Student: How does a nanobody grip a site where greasy side chains lie among charged ones and much of the surface is loop? That is the problem posed by this GAF domain-containing protein from Variovorax.

Target: MRSFAIVTPDADDGRVDRAVRDVLRLVREHLGMDLAFVSCVQGGRRLFRNVDPPHGLEIVAEGASDPEEDSFCRQVLDGRLPELVRDVGTHPGRDTLPVTPFRIGAHMSTPIQLQDGTVYGTLCCFSFAANEGLADRDLKRLQMAAQMTARLIDQARRNGKDVSQVR

Starting nanobody: QVQLQESGGGLVQPGGSLRLSCAASGFTVSDDLMSWVRQAPGEGREWVSSIKGDGGITWYADSVKGRFTIARDNVKNTLYLLMDSLKSDDTAVYYCAKAKKGGLSMSGAYWGQGTQVTVSS

The two are predicted to dock like this:
């Protein structure tokens, strides 16, 4: 028996996923942060698409989801939380933020906006400790990573359209 | 079905100590991220402490670090919060919670019924 009658498009999805994880790793390591992820927002839920480091320190898993309303992602998208927070633990209004299962210190998050204008989700990184050294240039780097991620997602969507046109 | 049952709360003087317990069923506490969250009267919920899986990593809120200790007993499948040097600001209902695997929000967590801790002179 050999195996391979069913071919899935995992190769293209896998290449996009690896490229996004590489973007996450580079930005996370440059910023000195503990965890980075890309999430999308669908049907009232935040779905974790890509996570770095691999296995998400065993606290965030690719394919898992949580309620969008209770995410820092929603807070940033709604303009209720800045894209750069050096220490969530001392942030004004922290008592109105969603409860998380561990201390979050530094938190940075920025929208991933696709070429058609839709917001796919967010690119986020955080550390358990505060990071008082974070500055606007670090946010710019996260924003550039989100733009690169958006281009990778847009390219994958165009490739999927080309395949469906072949029939 | 996941079930969590807190106990061990009570009235204690400032500087006193309490041990809270959370009996778990429907899962193994050593396999999951387990948390204590408290809610003072008229306030929102405040995360207190967590312990990860095999007991290797613990986290504490700044307000309790050095005074509280999270622990577990795998034989009894029970989570503990050892509270020392209690202050009036620690007065709250304390909840045991199991975070939903792989997410960052406590809103989808499994919660116990809570146990009241009152620190009063």
């Amino acid at each position: 028996m050999r195996s391979f009658a069913i071919v899935t498009p995992d190769a293209d999805d896998g290449r996009v996923d690896r490229a996004v994880r590489d973007v996450l790793r580079l930005v996370r390591e440059h910023l000195g942060m503990d965890l980075a992820f890309v999430s999308c927002v669908q049907g009232g839920r935040r779905l974790f698409r890509n996570v770095d480091p691999p296995h998400g320190l065993e606290i965030v898993a690719e394919g898992a989801s949580d309620p969008e309303e209770d995410s820092f992602c929603r807070q940033v998208l709604d303009g209720r939380l800045p894209e750069l927070v050096r220490d969530v633990g001392t942030h004004p209004g922290r008592d109105t933020l969603p409860v998380t299962p561990f201390r979050i210190g530094a938190h940075m998050s920025t929208p991933i906006q696709l070429q058609d204008g839709t917001v796919y989700g967010t690119l986020c990184c955080f550390s358990f400790a505060a990071n008082e050294g974070l500055a606007d240039r670090d946010l710019k780097r996260l924003q550039m990573a989100a733009q690169m991620t958006a281009r990778l997602i847009d390219q994958a969507r165009r490739n999927g359209k080309d395949v469906s046109q072949v029939r | 079905q996941v079930q969590l049952q807190e106990s061990g709360g009570g009235l204690v003087q400032p500087g006193g100590s309490l041990r809270l317990s959370c009996a778990a069923s429907g899962f193994t506490v050593s396999d999951d991220l387990m948390s204590w969250v408290r809610q003072a009267p008229g306030e929102g919920r405040e995360w207190v402490s967590s312990i990860k899986g095999d007991g290797g990593i613990t986290w504490y809120a700044d307000s309790v670090k050095g005074r509280f200790t999270i622990a577990r007993d795998n034989v009894k499948n029970t989570l503990y919060l050892l509270m020392d040097s209690l202050k009036s600001d620690d007065t709250a209902v304390y909840y045991c919670a199991k975070a939903k695997k792989g997410g960052l929000s406590m809103s989808g967590a499994y919660w116990g019924q809570g146990t009241q801790v009152t620190v009063s002179s």

Tutor: Every structure and binding outcome here comes from computation rather than experiment. Numbering is sequential along each chain, not an antibody scheme. Each variant makes replacements in the template, the best nanobody so far.

Student: Any binding penalty from leucine 104 to threonine, methionine 106 to tyrosine and serine 107 to phenylalanine?

Tutor: Yes, a large predicted penalty, so the template stays. In the binder's CDR3 loop, Leu104 nestles against target Phe37, Phe48, Val60 and Phe102, Met106 lies along target Val99 to Pro101, and Ser107 hydrogen-bonds to target Asp70. The variant cannot be placed reliably. Small, polar threonine may suit that greasy pocket poorly, but no replacement is isolated.

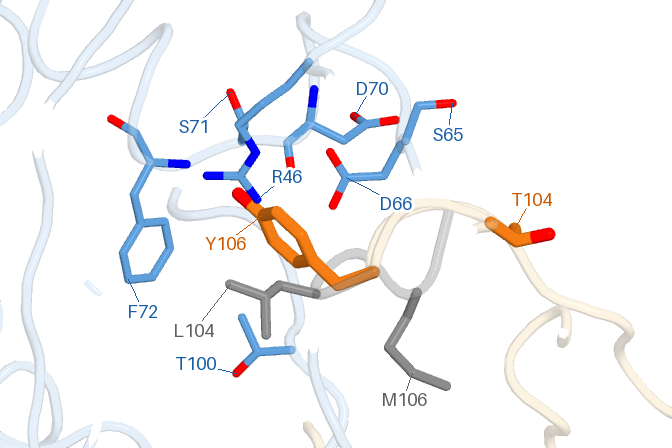
Leucine 104 to threonine and methionine 106 to tyrosine are overlaid on the template's pose, old side chains gray and new orange, with target residues including Asp66, Asp70 and Thr100 in blue. Throughout, dashed lines are the polar contacts of just the one model drawn; the text goes by what most predictions agree on, which may be fewer bonds.

Student: Do aspartate 31 to serine, glycine 102 to glutamate and methionine 106 to leucine weaken or strengthen binding?

Tutor: Neither; predicted binding is about steady, and none is kept. Binder position 31 has no lasting contact either way. At binder position 102, the backbone hydrogen bond moves from target Ala61 to Ser65. Leucine preserves methionine's contacts, while binder Ser107 loses its bond to target Asp70.

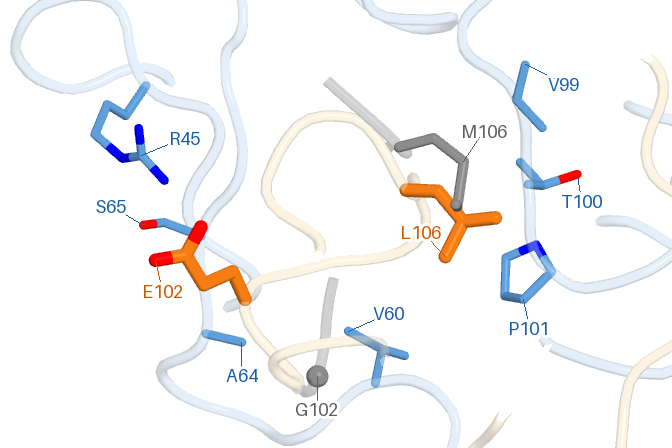
Methionine 106 to leucine and glycine 102 to glutamate appear with target Ser65, Val99 and Pro101.

Student: Is lysine 52 to phenylalanine something I'd regret ordering?

Tutor: No, predicted binding improves greatly, and this becomes the template. In CDR2, Lys52 rests against target Glu58, whereas Phe52 meets target Leu57 and Ile59. Binder Ile57 also reaches target Leu57, although binder Ser107 loses its bond to target Asp70. The ring probably covers this loop's hydrophobic side chains better than charged lysine can.

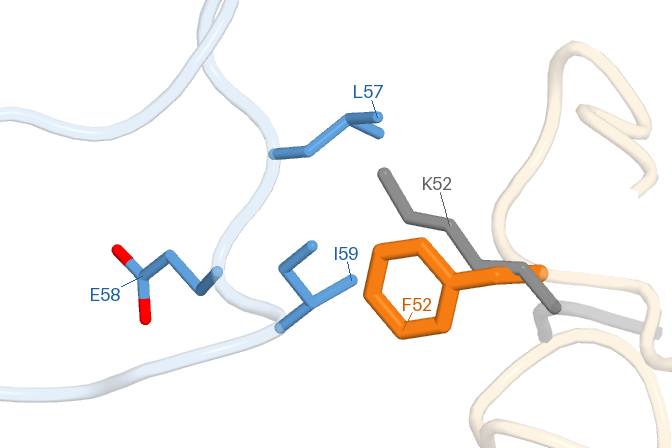
Lysine 52 to phenylalanine is shown beside target Leu57, Glu58 and Ile59.

Student: Any binding penalty from serine 50 to asparagine?

Tutor: Yes, a heavy one is predicted, so serine stays. Binder Ser50 hydrogen-bonds to the backbone of target Pro101, and the variant has no trustworthy pose. Asparagine can also donate a hydrogen bond, but may be too long here.

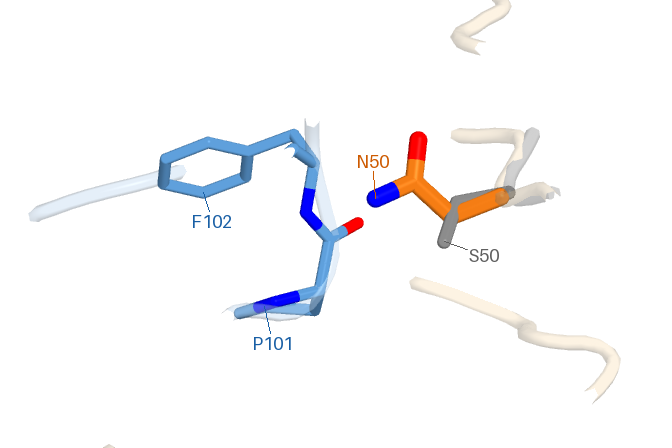
Serine 50 to asparagine is overlaid on the template's pose near target Pro101 and Phe102.

Student: Does leucine 104 to valine weaken or strengthen binding?

Tutor: It sharply weakens predicted binding and is dropped. Binder Leu104 sits in the greasy pocket, here also touching target Phe126; with valine, no dependable arrangement emerges. Hydrophobicity alone seems insufficient, since shorter valine, branched next to the backbone, probably lacks the reach.

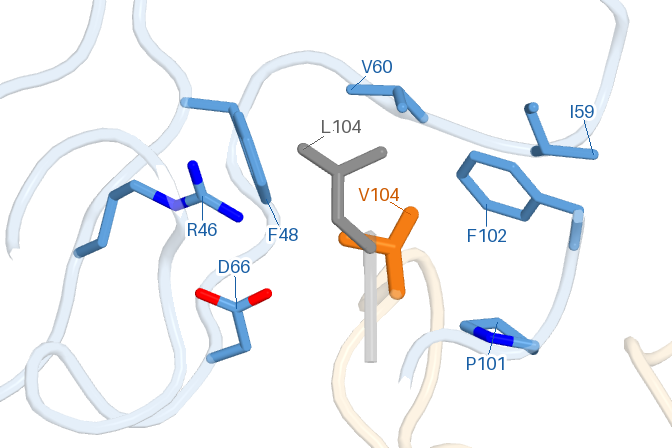
Leucine 104 to valine appears with target Phe48, Val60 and Phe102.

Student: Would I regret ordering glycine 102 to glutamate, methionine 106 to leucine and serine 107 to glycine?

Tutor: Probably; predicted binding gets much worse, and the template stands. Binder Glu102 again bonds to the backbone of target Ser65. Binder Leu106 touches only target Val99, without methionine's backbone bond, and Gly107 gives up serine's contact with target Pro67. Binder Leu33 and Trp47 also leave target Pro101. The first two replacements are tolerated in an earlier variant, so glycine may loosen the loop, though the backgrounds differ.

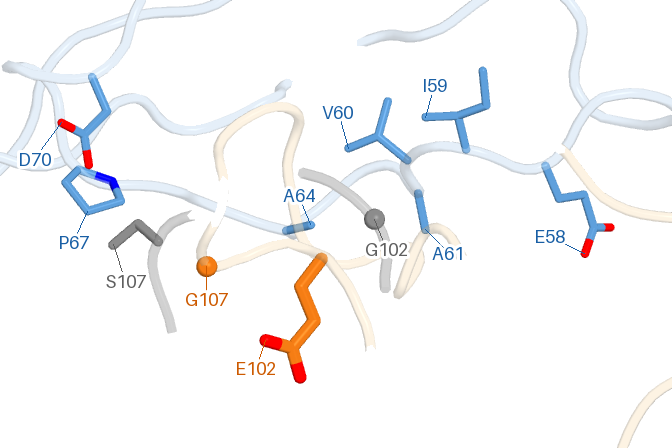
Glycine 102 to glutamate and serine 107 to glycine appear with target Ala61, Pro67 and Asp70.

Student: Any binding penalty from serine 35 to asparagine, alanine 99 to phenylalanine and methionine 106 to leucine?

Tutor: Yes, a severe computed penalty, so none carries forward. Binder Ser35 grazes target Pro101, while binder Ala99 and Met106 press against it. The variant's placement is uncertain. Larger side chains may crowd the proline, but the blame cannot be divided.

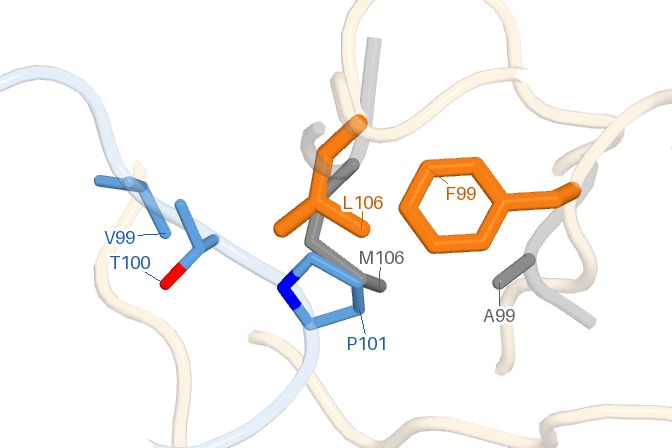
Methionine 106 to leucine and alanine 99 to phenylalanine are shown with target Val99, Thr100 and Pro101.

Student: Do aspartate 32 to serine, isoleucine 57 to asparagine and glycine 102 to glutamate weaken or strengthen binding?

Tutor: They greatly weaken modelled binding and are discarded. Binder position 32 has no stable contact before or after, and Glu102 repeats its backbone switch. Binder Asn57 loses isoleucine's contact with target Leu57, plausibly because an amide suits that greasy neighbor poorly. Binder Leu33, Trp47 and Ser50 also lose contacts with target Pro101, though binder Ser35 gains a bond there.

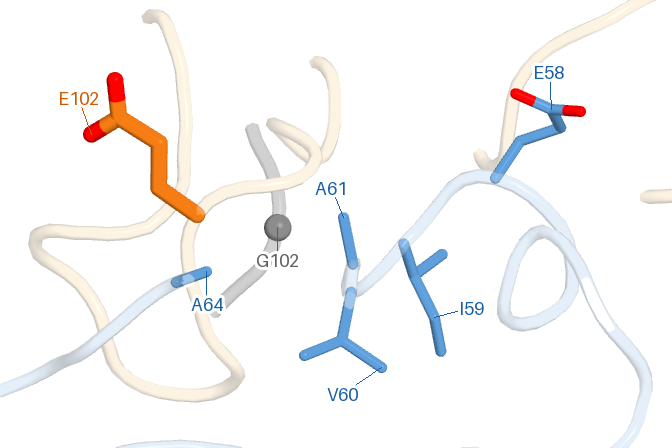
Glycine 102 to glutamate appears with target Glu58, Val60 and Ala61.

Student: Would I regret ordering aspartate 32 to serine alone?

Tutor: Probably; predicted binding falls steeply, so aspartate stays. This CDR1 residue has no steady target partner, yet the variant lacks a reliable pose. The contacts don't explain it.

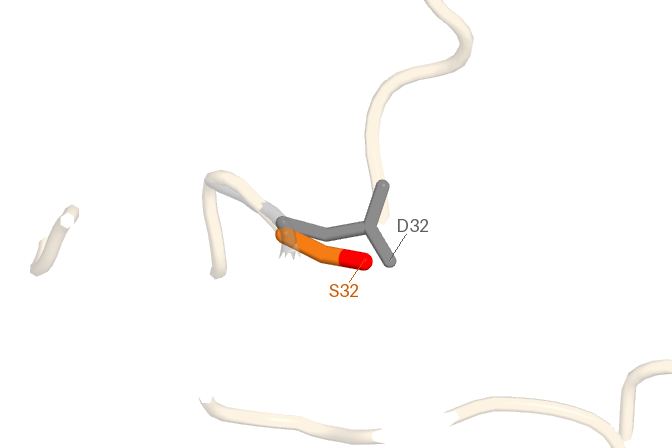
Aspartate 32 to serine is overlaid on the template's pose, with no target residue close enough to draw.

Student: Any binding penalty from phenylalanine 52 to leucine, glycine 102 to glutamate and serine 107 to glycine?

Tutor: Yes, a large one is expected, and the template holds. Binder Leu52 only brushes target Leu57, where phenylalanine covers both it and target Ile59. Binder Glu102 trades glycine's backbone bond for glancing contacts, and Gly107 loses target Pro67. The pose shifts, perhaps because several supports loosen together.

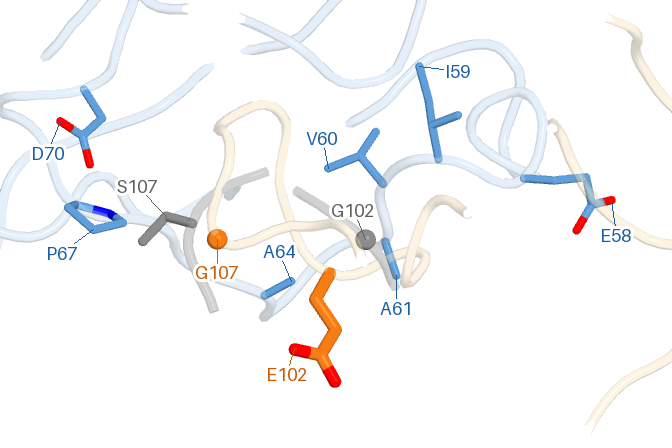
Glycine 102 to glutamate and serine 107 to glycine are shown with target Ile59, Val60 and Pro67.

Student: Do leucine 33 to isoleucine, tryptophan 59 to phenylalanine and leucine 104 to tryptophan weaken or strengthen binding?

Tutor: They weaken predicted binding and aren't kept. Binder Trp104 retains leucine's pocket contacts and adds target Thr100 and Ile104. However, binder Ile33 loses target Phe102, and binder Phe59 loses target Ile59. Those losses may outweigh the gain, or tryptophan may fit awkwardly.

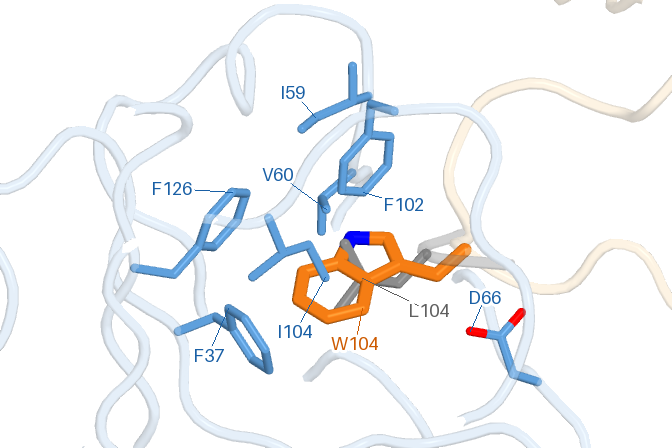
Leucine 104 to tryptophan appears among target Phe37, Val60, Phe102 and Phe126.

Student: Is tryptophan 59 to isoleucine something I'd regret ordering?

Tutor: Probably; computed binding is far worse, so tryptophan stays. Binder Trp59, in CDR2, spans target Ile59, Phe102 and Phe128, and the variant finds no convincing placement. Isoleucine presumably cannot supply the broad face that those aromatic rings favor.

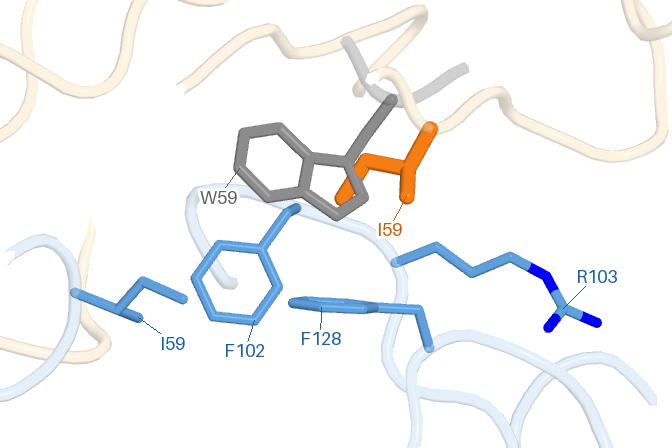
Tryptophan 59 to isoleucine is shown with target Ile59, Phe102 and Phe128.

Student: Any binding penalty from phenylalanine 52 to methionine, leucine 104 to isoleucine and serine 107 to methionine?

Tutor: Yes, a steep predicted penalty, leaving the template unchanged. The original residues meet the target's Leu57 loop, greasy pocket and Pro67, respectively; the new contacts are too uncertain to read. All the replacements are hydrophobic, so shape probably matters, though no single position is singled out.

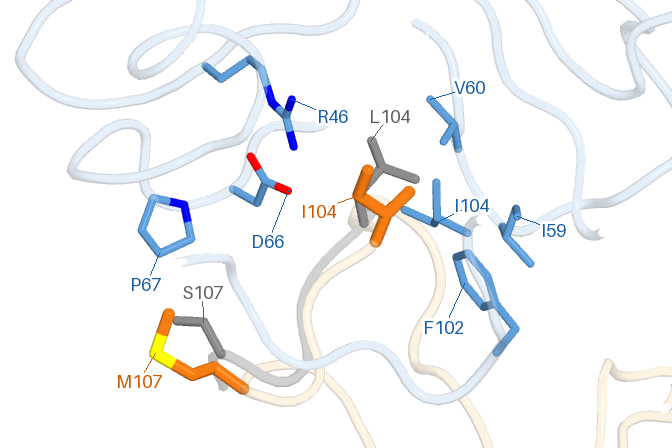
Leucine 104 to isoleucine and serine 107 to methionine appear with target Val60, Pro67 and Phe102.

Student: Do aspartate 31 to asparagine, glycine 102 to isoleucine and methionine 106 to phenylalanine weaken or strengthen binding?

Tutor: They strengthen predicted binding, and all enter the template. Binder position 31 still has no steady partner. Binder Ile102 gives up the backbone bond to target Ala61 and skims target Ala64 to Asp66. Binder Phe106 covers target Val99 to Pro101 without methionine's backbone bond. Meanwhile, binder Phe52 gains target Glu58, and binder Leu104 gains target Leu35. Closer packing may offset the lost bonds, but the credit belongs to the set.

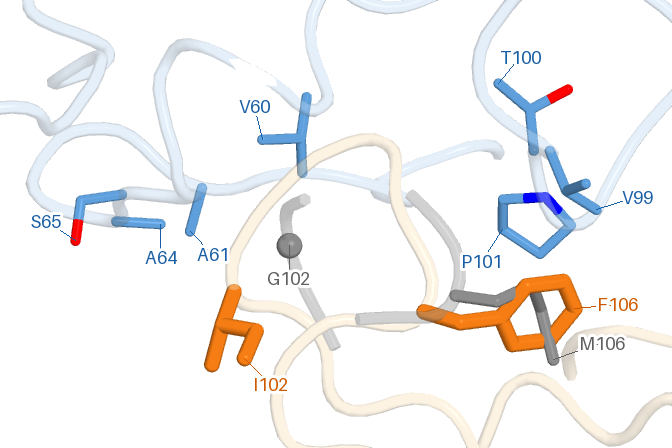
Methionine 106 to phenylalanine and glycine 102 to isoleucine appear with target Ala64, Ser65, Val99 and Pro101.

Student: Would I regret ordering glycine 103 to proline?

Tutor: Probably; predicted binding gets worse, so glycine stays. Binder Gly103 lightly touches target Phe48, Ile59, Val60 and Ala64 to Asp66. Proline settles against target Asp66, while binder Phe52 and Ile57 lose target Leu57, and binder Leu104 loses target Leu35. Its rigid ring may distort the turn leading into the pocket.

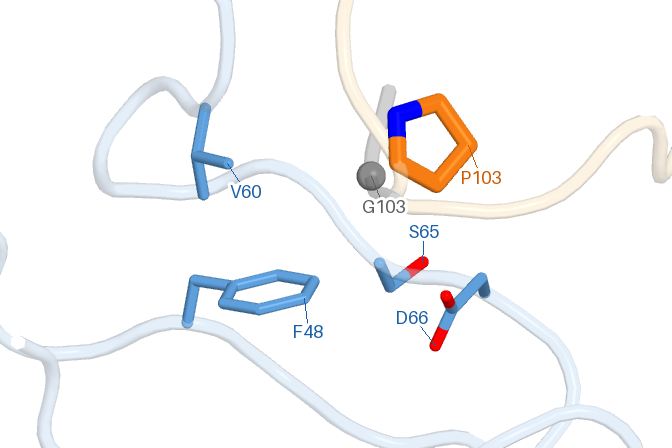
Glycine 103 to proline is shown with target Phe48, Val60, Ser65 and Asp66.

Student: Which design comes out best?

Tutor: The one combining lysine 52 to phenylalanine, aspartate 31 to asparagine, glycine 102 to isoleucine and methionine 106 to phenylalanine. Its predicted binding is far better than the starting nanobody's, and its interface is modelled with confidence.

Final nanobody: QVQLQESGGGLVQPGGSLRLSCAASGFTVSNDLMSWVRQAPGEGREWVSSIFGDGGITWYADSVKGRFTIARDNVKNTLYLLMDSLKSDDTAVYYCAKAKKIGLSFSGAYWGQGTQVTVSS

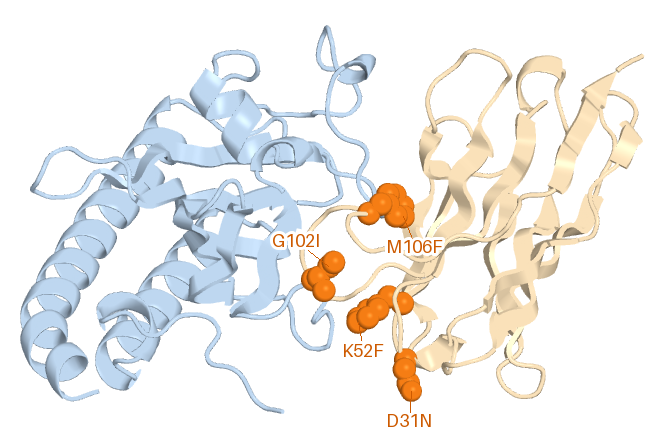
The whole final complex shows the target in pale blue and the binder in pale orange, with side chains that differ from the start as orange spheres.

Student: So what does this target want from a binder?

Tutor: The predictions favor well-fitted hydrophobic side chains: binder Leu104 in the phenylalanine-rich pocket, Phe52 and Ile57 against the target's Leu57 loop, Trp59 across target Phe102 and Phe128, and a large nonpolar residue such as Phe106 along target Val99 to Pro101. Binder Leu33, Trp47 and a small Ser50 hold target Pro101, while binder Asp62 forms a salt bridge with target Arg103.

They disfavor shortening binder Leu104, removing the ring at 59, enlarging Ser50, putting proline at 103, or exchanging Asp32 for serine. Glycine at binder position 107 and extra bulk at 35 and 99 also look risky, though that evidence comes only from combined replacements.